# Mutating a minibinder against a DUF2769 domain-containing protein

Target, a DUF2769 domain-containing protein from Bacillota (possibly a single domain of it): MEEATQPKVCRCLLRDMTGENDYLRSVERYRATMPRRLRTPDALYETRLACCRDCEALQNGTCMQCGCYVEMRAARSDMHCPLTEPRW

Starting minibinder, 88 residues: GKSKEEIFEELMEKYRPEIKKTLFKYEPEYDDEGFENEFLFAKLQIKNLLKINMSKEEKIEFVKNNFQPPAIKEIMVEFLKELFKELQ

Modelled complex:
């Protein structure tokens, strides 16, 4: 039911968007239930997300290269940025 | 007839047992809750990828190289090929 009442595109993470956000809850659950060995350590996670904030491919929490939610992709330590020239 | 979303969901459920078996084989630290969240994320990745302006062949290649978690990427390639066949 959530209709966008703001500009179509926000170059922002899910956590930066206003209003209730079901995907942010899904990110939290995904991180919490991931085996600890595979989960990106918090400092590295924030570093990866900082790279995405400055990236032109970011739209409404998703990377437009693949459509993935960057907050989910960055959460797994063995993943990489999907761009041809990776940002992280 | 079935909607495109119904076809997608039914096909994901068809692949669920193989996805689960493969995930647990290569990542034995997952439990059932972790699997359920990875399964949901697998669906989100594909749904979002389908919205990206890429050819079917490019989408298949993207899954081969970038799918999260990597352990199930080959299964998800097969899923995507079958999905494209069913949606024709």

The site on the target includes a helical face bearing Tyr23, Ser26, Arg29, Tyr30 and Thr33, a basic patch around Arg37 and Arg76, and a loop running through Cys66, Gly67 and Cys68. Binder helix 2 spans the helical face and that loop, while binder loops meet the arginines and nearby target Met79.

All structures and binding effects here are computed, with none measured. Each trial mutates the binder and is compared with the parent sequence, meaning the best design up to that point.

## Trial 1: Glu27 and Leu49

Computed against the parent sequence, alanine in place of Glu27 with glutamate in place of Leu49 is strongly negative for binding. In the parent, Glu27 forms salt bridges with target Arg37 and Arg76, and Leu49 rests on target Cys66. The variant cannot be placed reliably on the target. Lost charge pairing or a new charge at a nonpolar contact could each be responsible.

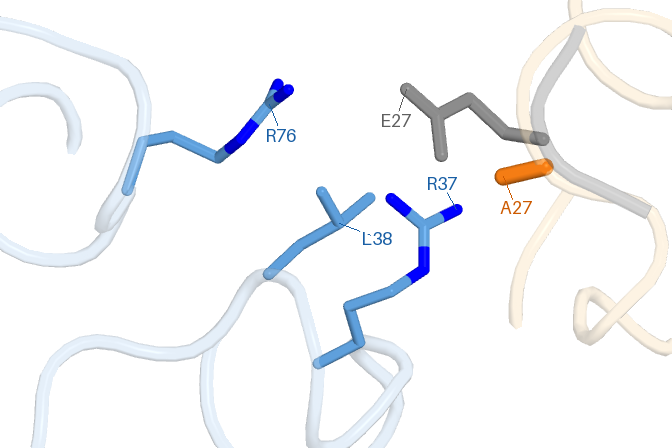
Alanine in place of Glu27 near target Arg37, Leu38 and Arg76, with the old side chain gray, the new one orange and target residues blue. Each close-up shows one of several predicted models, with close polar atoms joined by dashes; the text goes by what most predictions agree on, which may be fewer bonds.

## Trial 2: Glu29 and Tyr30

Here's what isoleucine in place of Glu29 and glutamine in place of Tyr30 do to this binder: they lower predicted affinity. Parent Glu29 pairs with target Arg37, while binder Tyr30 lies against target Pro35 and Leu38 and hydrogen-bonds to Arg76. Neither replacement holds a lasting contact and the binder shifts, suggesting that this loop helps set its position.

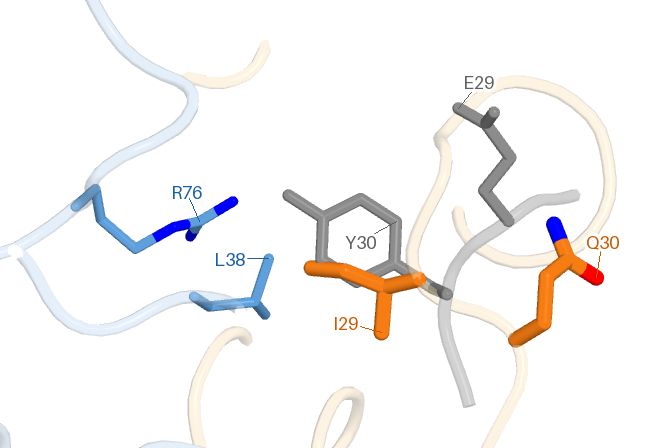
Glutamine in place of Tyr30 and isoleucine in place of Glu29 near target Leu38 and Arg76, with the old binder overlaid on the new pose.

## Trial 3: Phe62 and Phe67

Should tyrosine go in place of Phe62 and valine in place of Phe67, recognition of the target is predicted to continue essentially unaltered. The ring at binder position 62 stays on target Cys66 and trades Pro82 for Gln65. Binder position 67 only grazes target Met79 with either side chain.

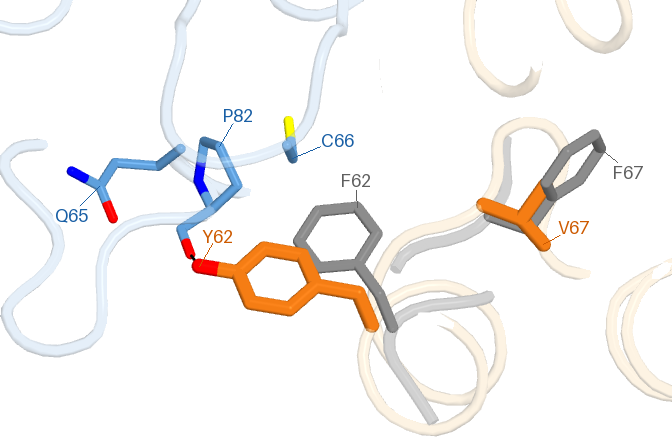
Tyrosine in place of Phe62 and valine in place of Phe67, with target Gln65, Cys66 and Pro82.

## Trial 4: Tyr30 and Phe62

Arginine in place of Tyr30 with leucine in place of Phe62 computes as roughly flat for binding. Binder Arg30 still meets target Pro35, but puts a positive charge near target Arg76 where there was a hydrogen bond. Binder Leu62 leaves target Cys66 and Pro82. A new salt bridge from binder Glu38 to target Arg76 may help offset these losses.

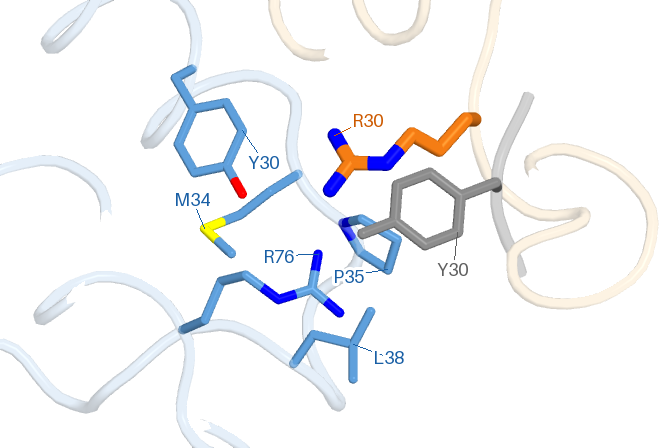
Arginine in place of binder Tyr30, with target Tyr30, Met34, Pro35, Leu38 and Arg76.

## Trial 5: Leu49 and Gln68

Methionine in place of Leu49 and aspartate in place of Gln68 lower predicted affinity. Binder Gln68 hydrogen-bonds to target Tyr30 and the Met72 backbone, nestling against Arg73, Arg76 and Met79. The shorter aspartate gains a salt bridge to target Arg76 but loses those hydrogen bonds, probably a poor exchange. Binder Met49 also sits more loosely on target Cys66, so the cost may be shared.

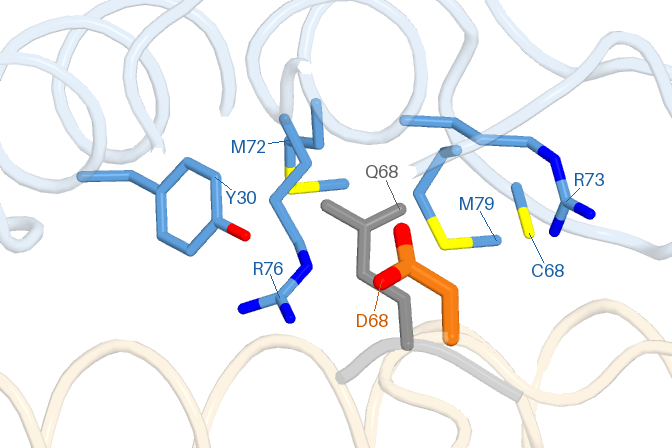
Aspartate in place of Gln68 among target Tyr30, Met72, Arg73, Arg76 and Met79.

## Trial 6: Asp31 and Glu86

With asparagine in place of Asp31 and lysine in place of Glu86, recognition is expected to deteriorate. Neither position keeps a stable hold on the target before or after, although binder Tyr30 slips off target Leu38. Both mutations make the binder less negative, which might matter beside a basic patch, but the contacts offer no clear explanation.

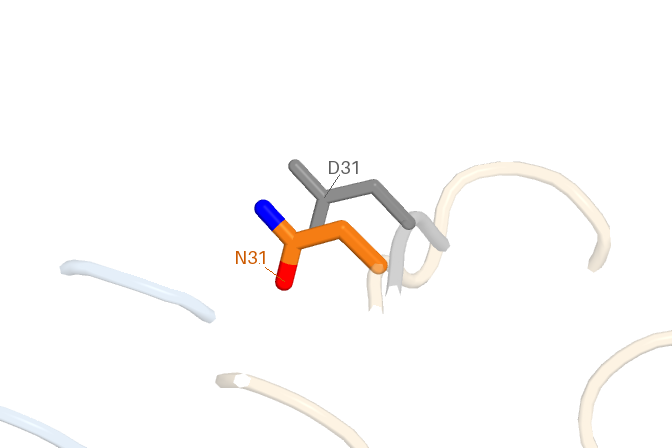
Asparagine in place of Asp31, with no target residue near enough to draw.

## Trial 7: Glu29

Computed against the parent sequence, tyrosine in place of Glu29 is strongly negative for binding. The glutamate lies along target Pro35 and forms a salt bridge with Arg37, whereas the tyrosine variant has no dependable bound arrangement. This single mutation shows that the position is sensitive, plausibly because a bulky neutral ring cannot replace the charge pair.

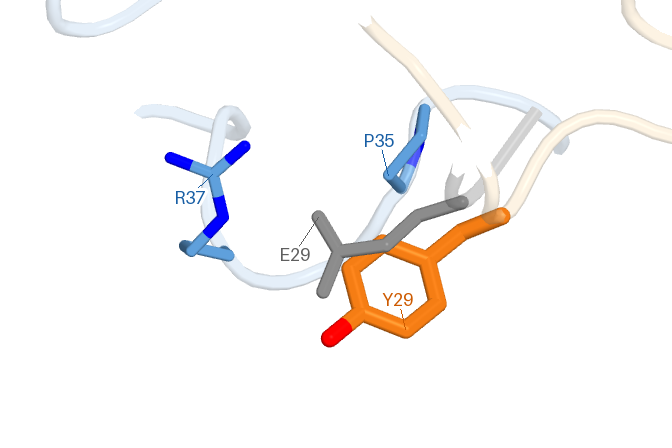
Tyrosine in place of Glu29, overlaid on the parent's pose beside target Pro35 and Arg37.

## Trial 8: Glu29 and Asn65

Here's what tryptophan in place of Glu29 and glutamine in place of Asn65 do: they sharply lower predicted affinity. Again no convincing complex emerges. Binder Asn65 only brushes target His80, so the likelier cause, given trial 7, is losing the acid that pairs with target Arg37.

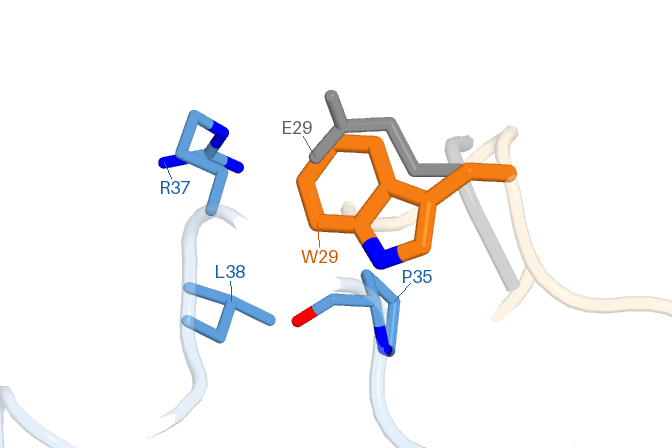
Tryptophan in place of Glu29, overlaid on the parent's pose beside target Pro35, Arg37 and Leu38.

## Trial 9: Asn37 and Leu49

Should methionine go in place of Asn37 and phenylalanine in place of Leu49, recognition is predicted to improve. Binder Met37 gives up a hydrogen bond to target Thr33 but reaches Ser26 while staying against Arg29 and Tyr30. Binder Phe49 covers target Cys66, as the leucine did, and neighbors along helix 2 gain contacts too. Fuller nonpolar packing is a reasonable explanation, though neither mutation is isolated. Both enter the parent sequence.

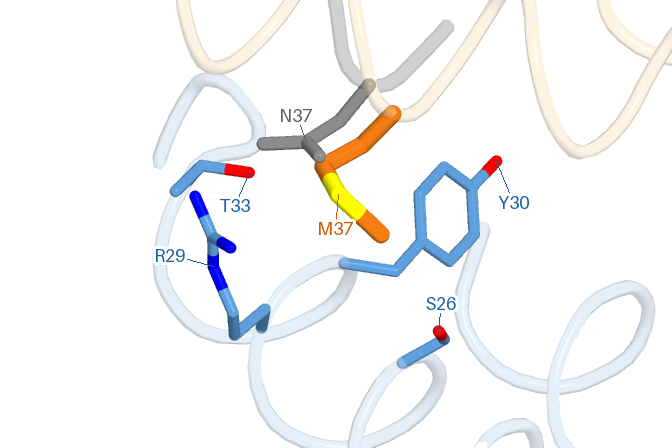
Methionine in place of Asn37, with target Ser26, Arg29, Tyr30 and Thr33.

## Trial 10: Phe67

Computed against the new parent sequence, leucine in place of Phe67 is about flat for binding. Either side chain merely skims target Met79, so little changes at the interface. The parent keeps phenylalanine.

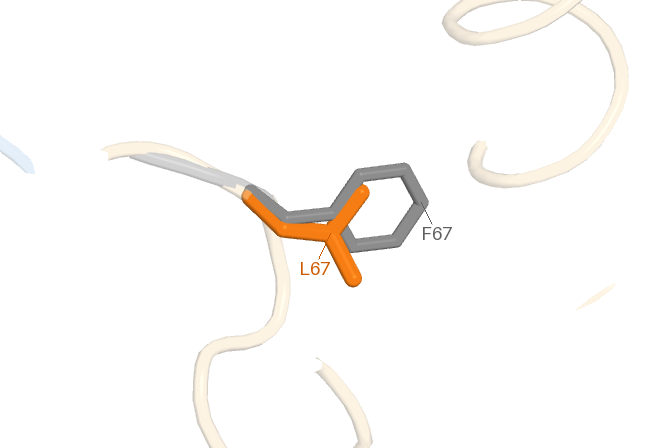
Leucine in place of Phe67, with no target residue within drawing range.

## Trial 11: Pro69

Valine in place of Pro69 keeps predicted affinity about unchanged. Both residues make only glancing contact with target Arg76, and this binder loop appears to manage without proline's rigidity here. The mutation is not carried forward.

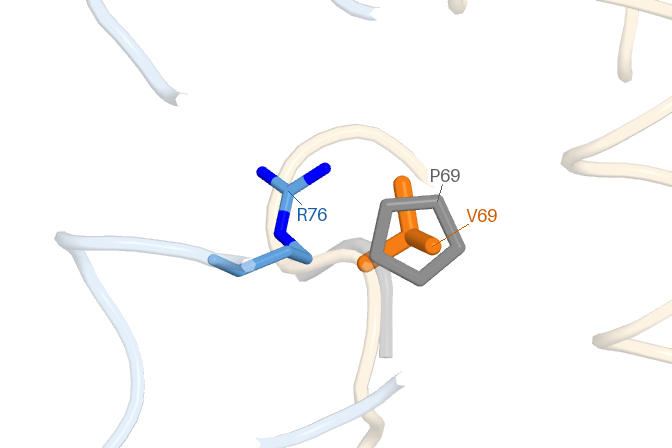
Valine in place of Pro69 beside target Arg76.

## Trial 12: Tyr30 and Leu44

With leucine in place of Tyr30 and aspartate in place of Leu44, recognition is expected to deteriorate severely. The variant finds no reliable placement. Leucine cannot make binder Tyr30's hydrogen bond to target Arg76, and aspartate brings a charge where Leu44 lay against target Tyr23 and Tyr69. Since position 30 tolerates a change in trial 4, suspicion leans toward the aspartate, without proof.

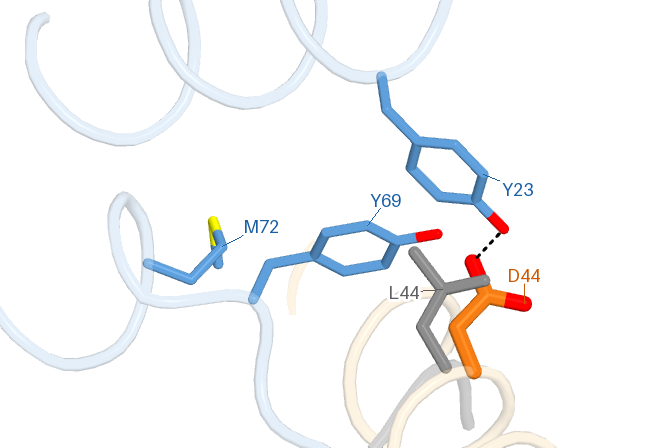
Aspartate in place of Leu44, with target Tyr23, Tyr69 and Met72.

## Trial 13: Gln45

Histidine in place of Gln45 computes as positive for binding. It retains the glutamine's contact with target Cys68 and adds a hydrogen bond to the backbone of target Cys66. The rigid ring may present its polar nitrogen at an angle that suits this loop, outweighing binder Leu44's lost contacts with target Tyr23 and Tyr69. His45 joins the parent sequence.

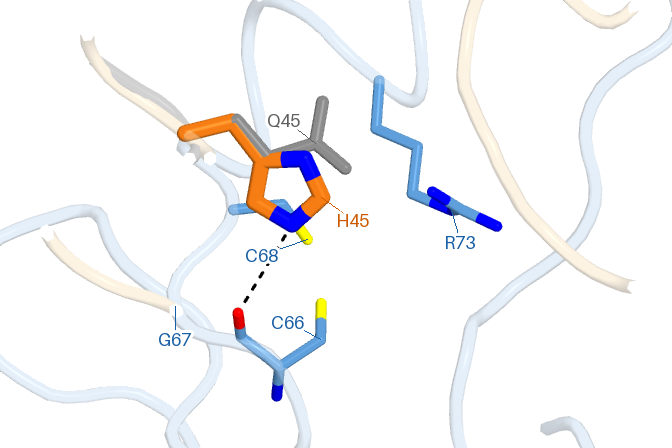
Histidine in place of Gln45, with target Cys66, Gly67, Cys68 and Arg73.

## Trial 14: Phe67 and Lys73

Here's what methionine in place of Phe67 and arginine in place of Lys73 do to this binder: they raise predicted affinity. Binder Met67 grazes target Met79 just as phenylalanine did, and binder Arg73 now brushes it too. Elsewhere, binder Leu44 regains target Tyr23 while binder Phe62 leaves target Pro82. These small changes do not readily explain the gain. Both mutations are carried forward.

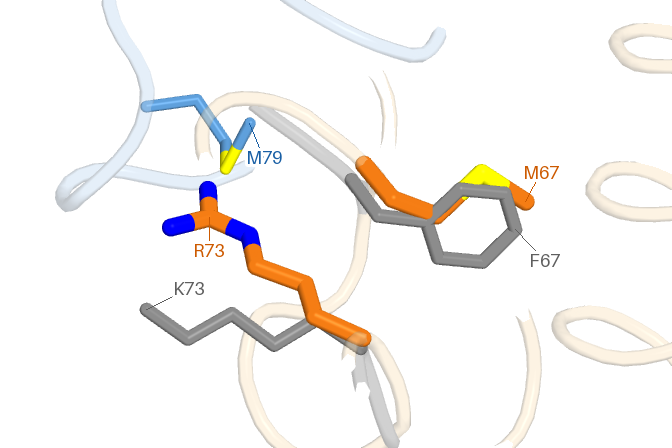
Methionine in place of Phe67 and arginine in place of Lys73 near target Met79.

## Trial 15: Met37 and His45

Should asparagine go in place of Met37 and aspartate in place of His45, recognition is predicted to deteriorate greatly. Binder Asn37 recovers the hydrogen bond to target Thr33 but loses methionine's packing along Ser26, Arg29 and Tyr30. Binder Asp45 stays against target Cys68 without bonding to the Cys66 backbone. Both losses probably contribute.

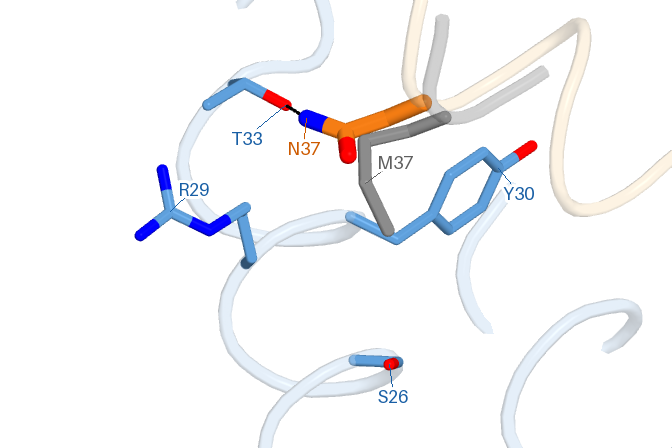
Asparagine in place of Met37, with target Ser26, Arg29, Tyr30 and Thr33.

## Trial 16: Gln68 and Arg73

Computed against the parent sequence, valine in place of Gln68 with phenylalanine in place of binder Arg73 is negative for binding. Valine lacks the amide that bonds to target Tyr30 and Met72, and it scarcely reaches target Met79. The phenylalanine makes no lasting contact. Binder His45 also loses its hydrogen bond, suggesting that the disturbance spreads across the interface.

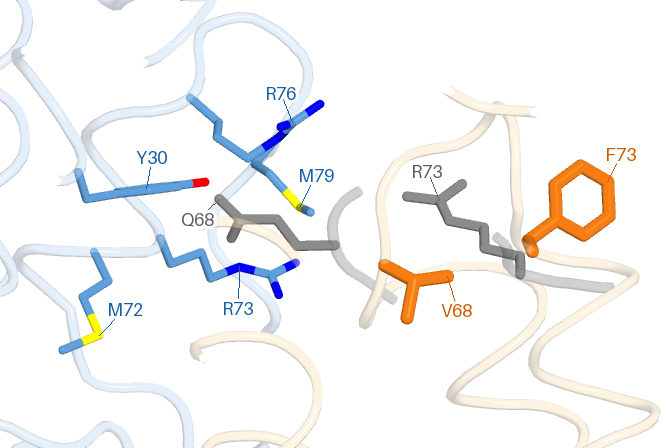
Valine in place of Gln68 and phenylalanine in place of binder Arg73, with target Tyr30, Met72, Arg73, Arg76 and Met79.

## Trial 17: Asn48 and Gln68

Lysine in place of Asn48 and leucine in place of Gln68 lower predicted affinity. Binder position 48 exchanges its hydrogen bond to the target Gly67 backbone for one to Thr62. Binder Leu68 fits against target Cys68 and Arg73 but cannot reproduce glutamine's hydrogen bonds. Similar bulk without the amide seems insufficient, though the lysine may also carry a cost.

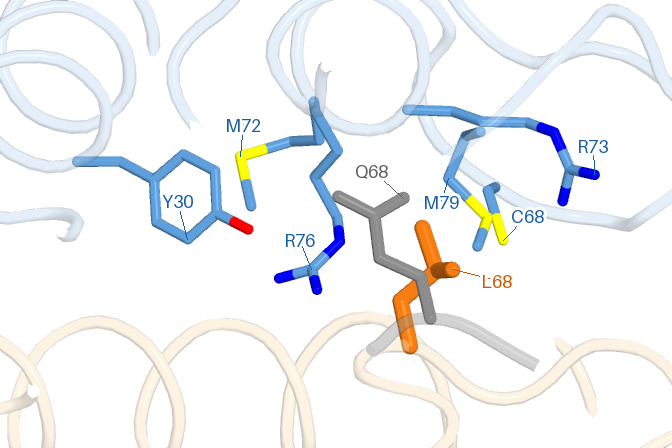
Leucine in place of Gln68 among target Tyr30, Cys68, Met72, Arg73, Arg76 and Met79.

## Trial 18: Phe49 and Arg73

With proline in place of Phe49 and histidine in place of binder Arg73, recognition is expected to deteriorate sharply. Target Cys66 loses contact with binder positions 49 and 52, and the histidine does not keep arginine's light touch on target Met79. Proline has no backbone amide hydrogen, so it may also distort helix 2.

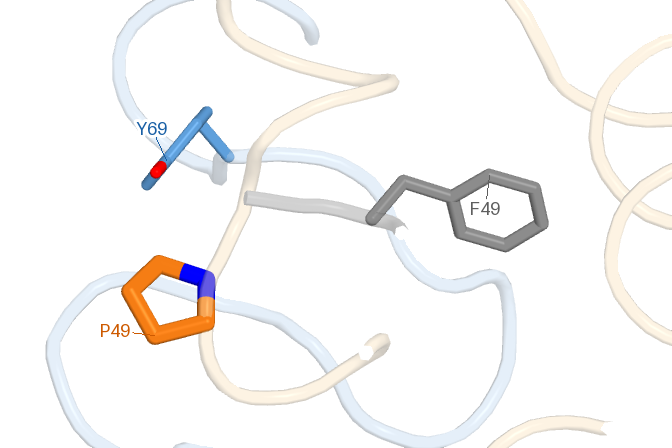
Proline in place of Phe49, with target Tyr69 and the old binder overlaid on the new pose.

## Trial 19: Phe41 and Asn66

Isoleucine in place of Phe41 with aspartate in place of Asn66 computes as positive for binding. Binder Ile41 leaves target Ser26 but stays on Tyr30 and Met72, and its smaller size may be what lets binder Leu44 settle onto target Tyr69 and Met72. Binder Asp66 keeps the backbone hydrogen bond to target Arg73 and brings a complementary charge nearby. A salt bridge from binder Glu38 to target Arg76 also forms, though it appears in several poorer variants too. Both mutations are kept, with their separate contributions unresolved.

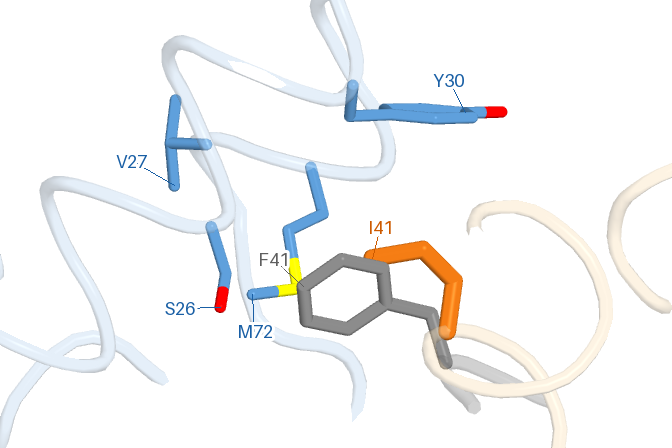
Isoleucine in place of Phe41, with target Ser26, Val27, Tyr30 and Met72.

## The resulting design

The best design comes from trial 19 and is predicted to bind far better than the start, with a confidently modelled interface. Its new residues are Met37, Ile41, His45, Phe49, Asp66, Met67 and Arg73.

Final sequence: GKSKEEIFEELMEKYRPEIKKTLFKYEPEYDDEGFEMEFLIAKLHIKNFLKINMSKEEKIEFVKNDMQPPAIREIMVEFLKELFKELQ

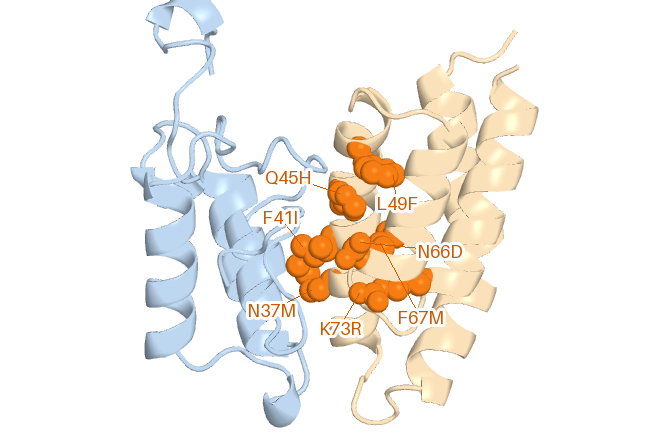
The whole final complex, with the target pale blue, the binder pale orange and side chains that differ from the start as orange spheres.

## What this target wants from a binder

The predictions favor a largely nonpolar face on binder helix 2. Met37, Ile41 and Leu44 cover the surface around target Tyr23, Tyr30 and Met72, while binder Phe49 and the nearby Ile52 cover target Cys66.

They also favor polar side chains that reach the target backbone: binder His45 to target Cys66, binder Asn48 to target Gly67, and binder Gln68 to target Met72, with a further bond to the target Tyr30 side chain. Of these, only histidine is tested alone, but every variant lacking Gln68 fares worse. At the basic patch they favor acids, most clearly binder Glu29 opposite target Arg37, with binder Glu27 and Glu38 facing target Arg76. Binder positions 62, 67 and 69 appear more permissive.

The predictions argue against aromatic or other hydrophobic residues at binder position 29 and against giving up the amide at 68. On the weaker evidence of paired mutations, they also disfavor acids at 44, 45 or 49, a return to asparagine at 37, and proline at 49.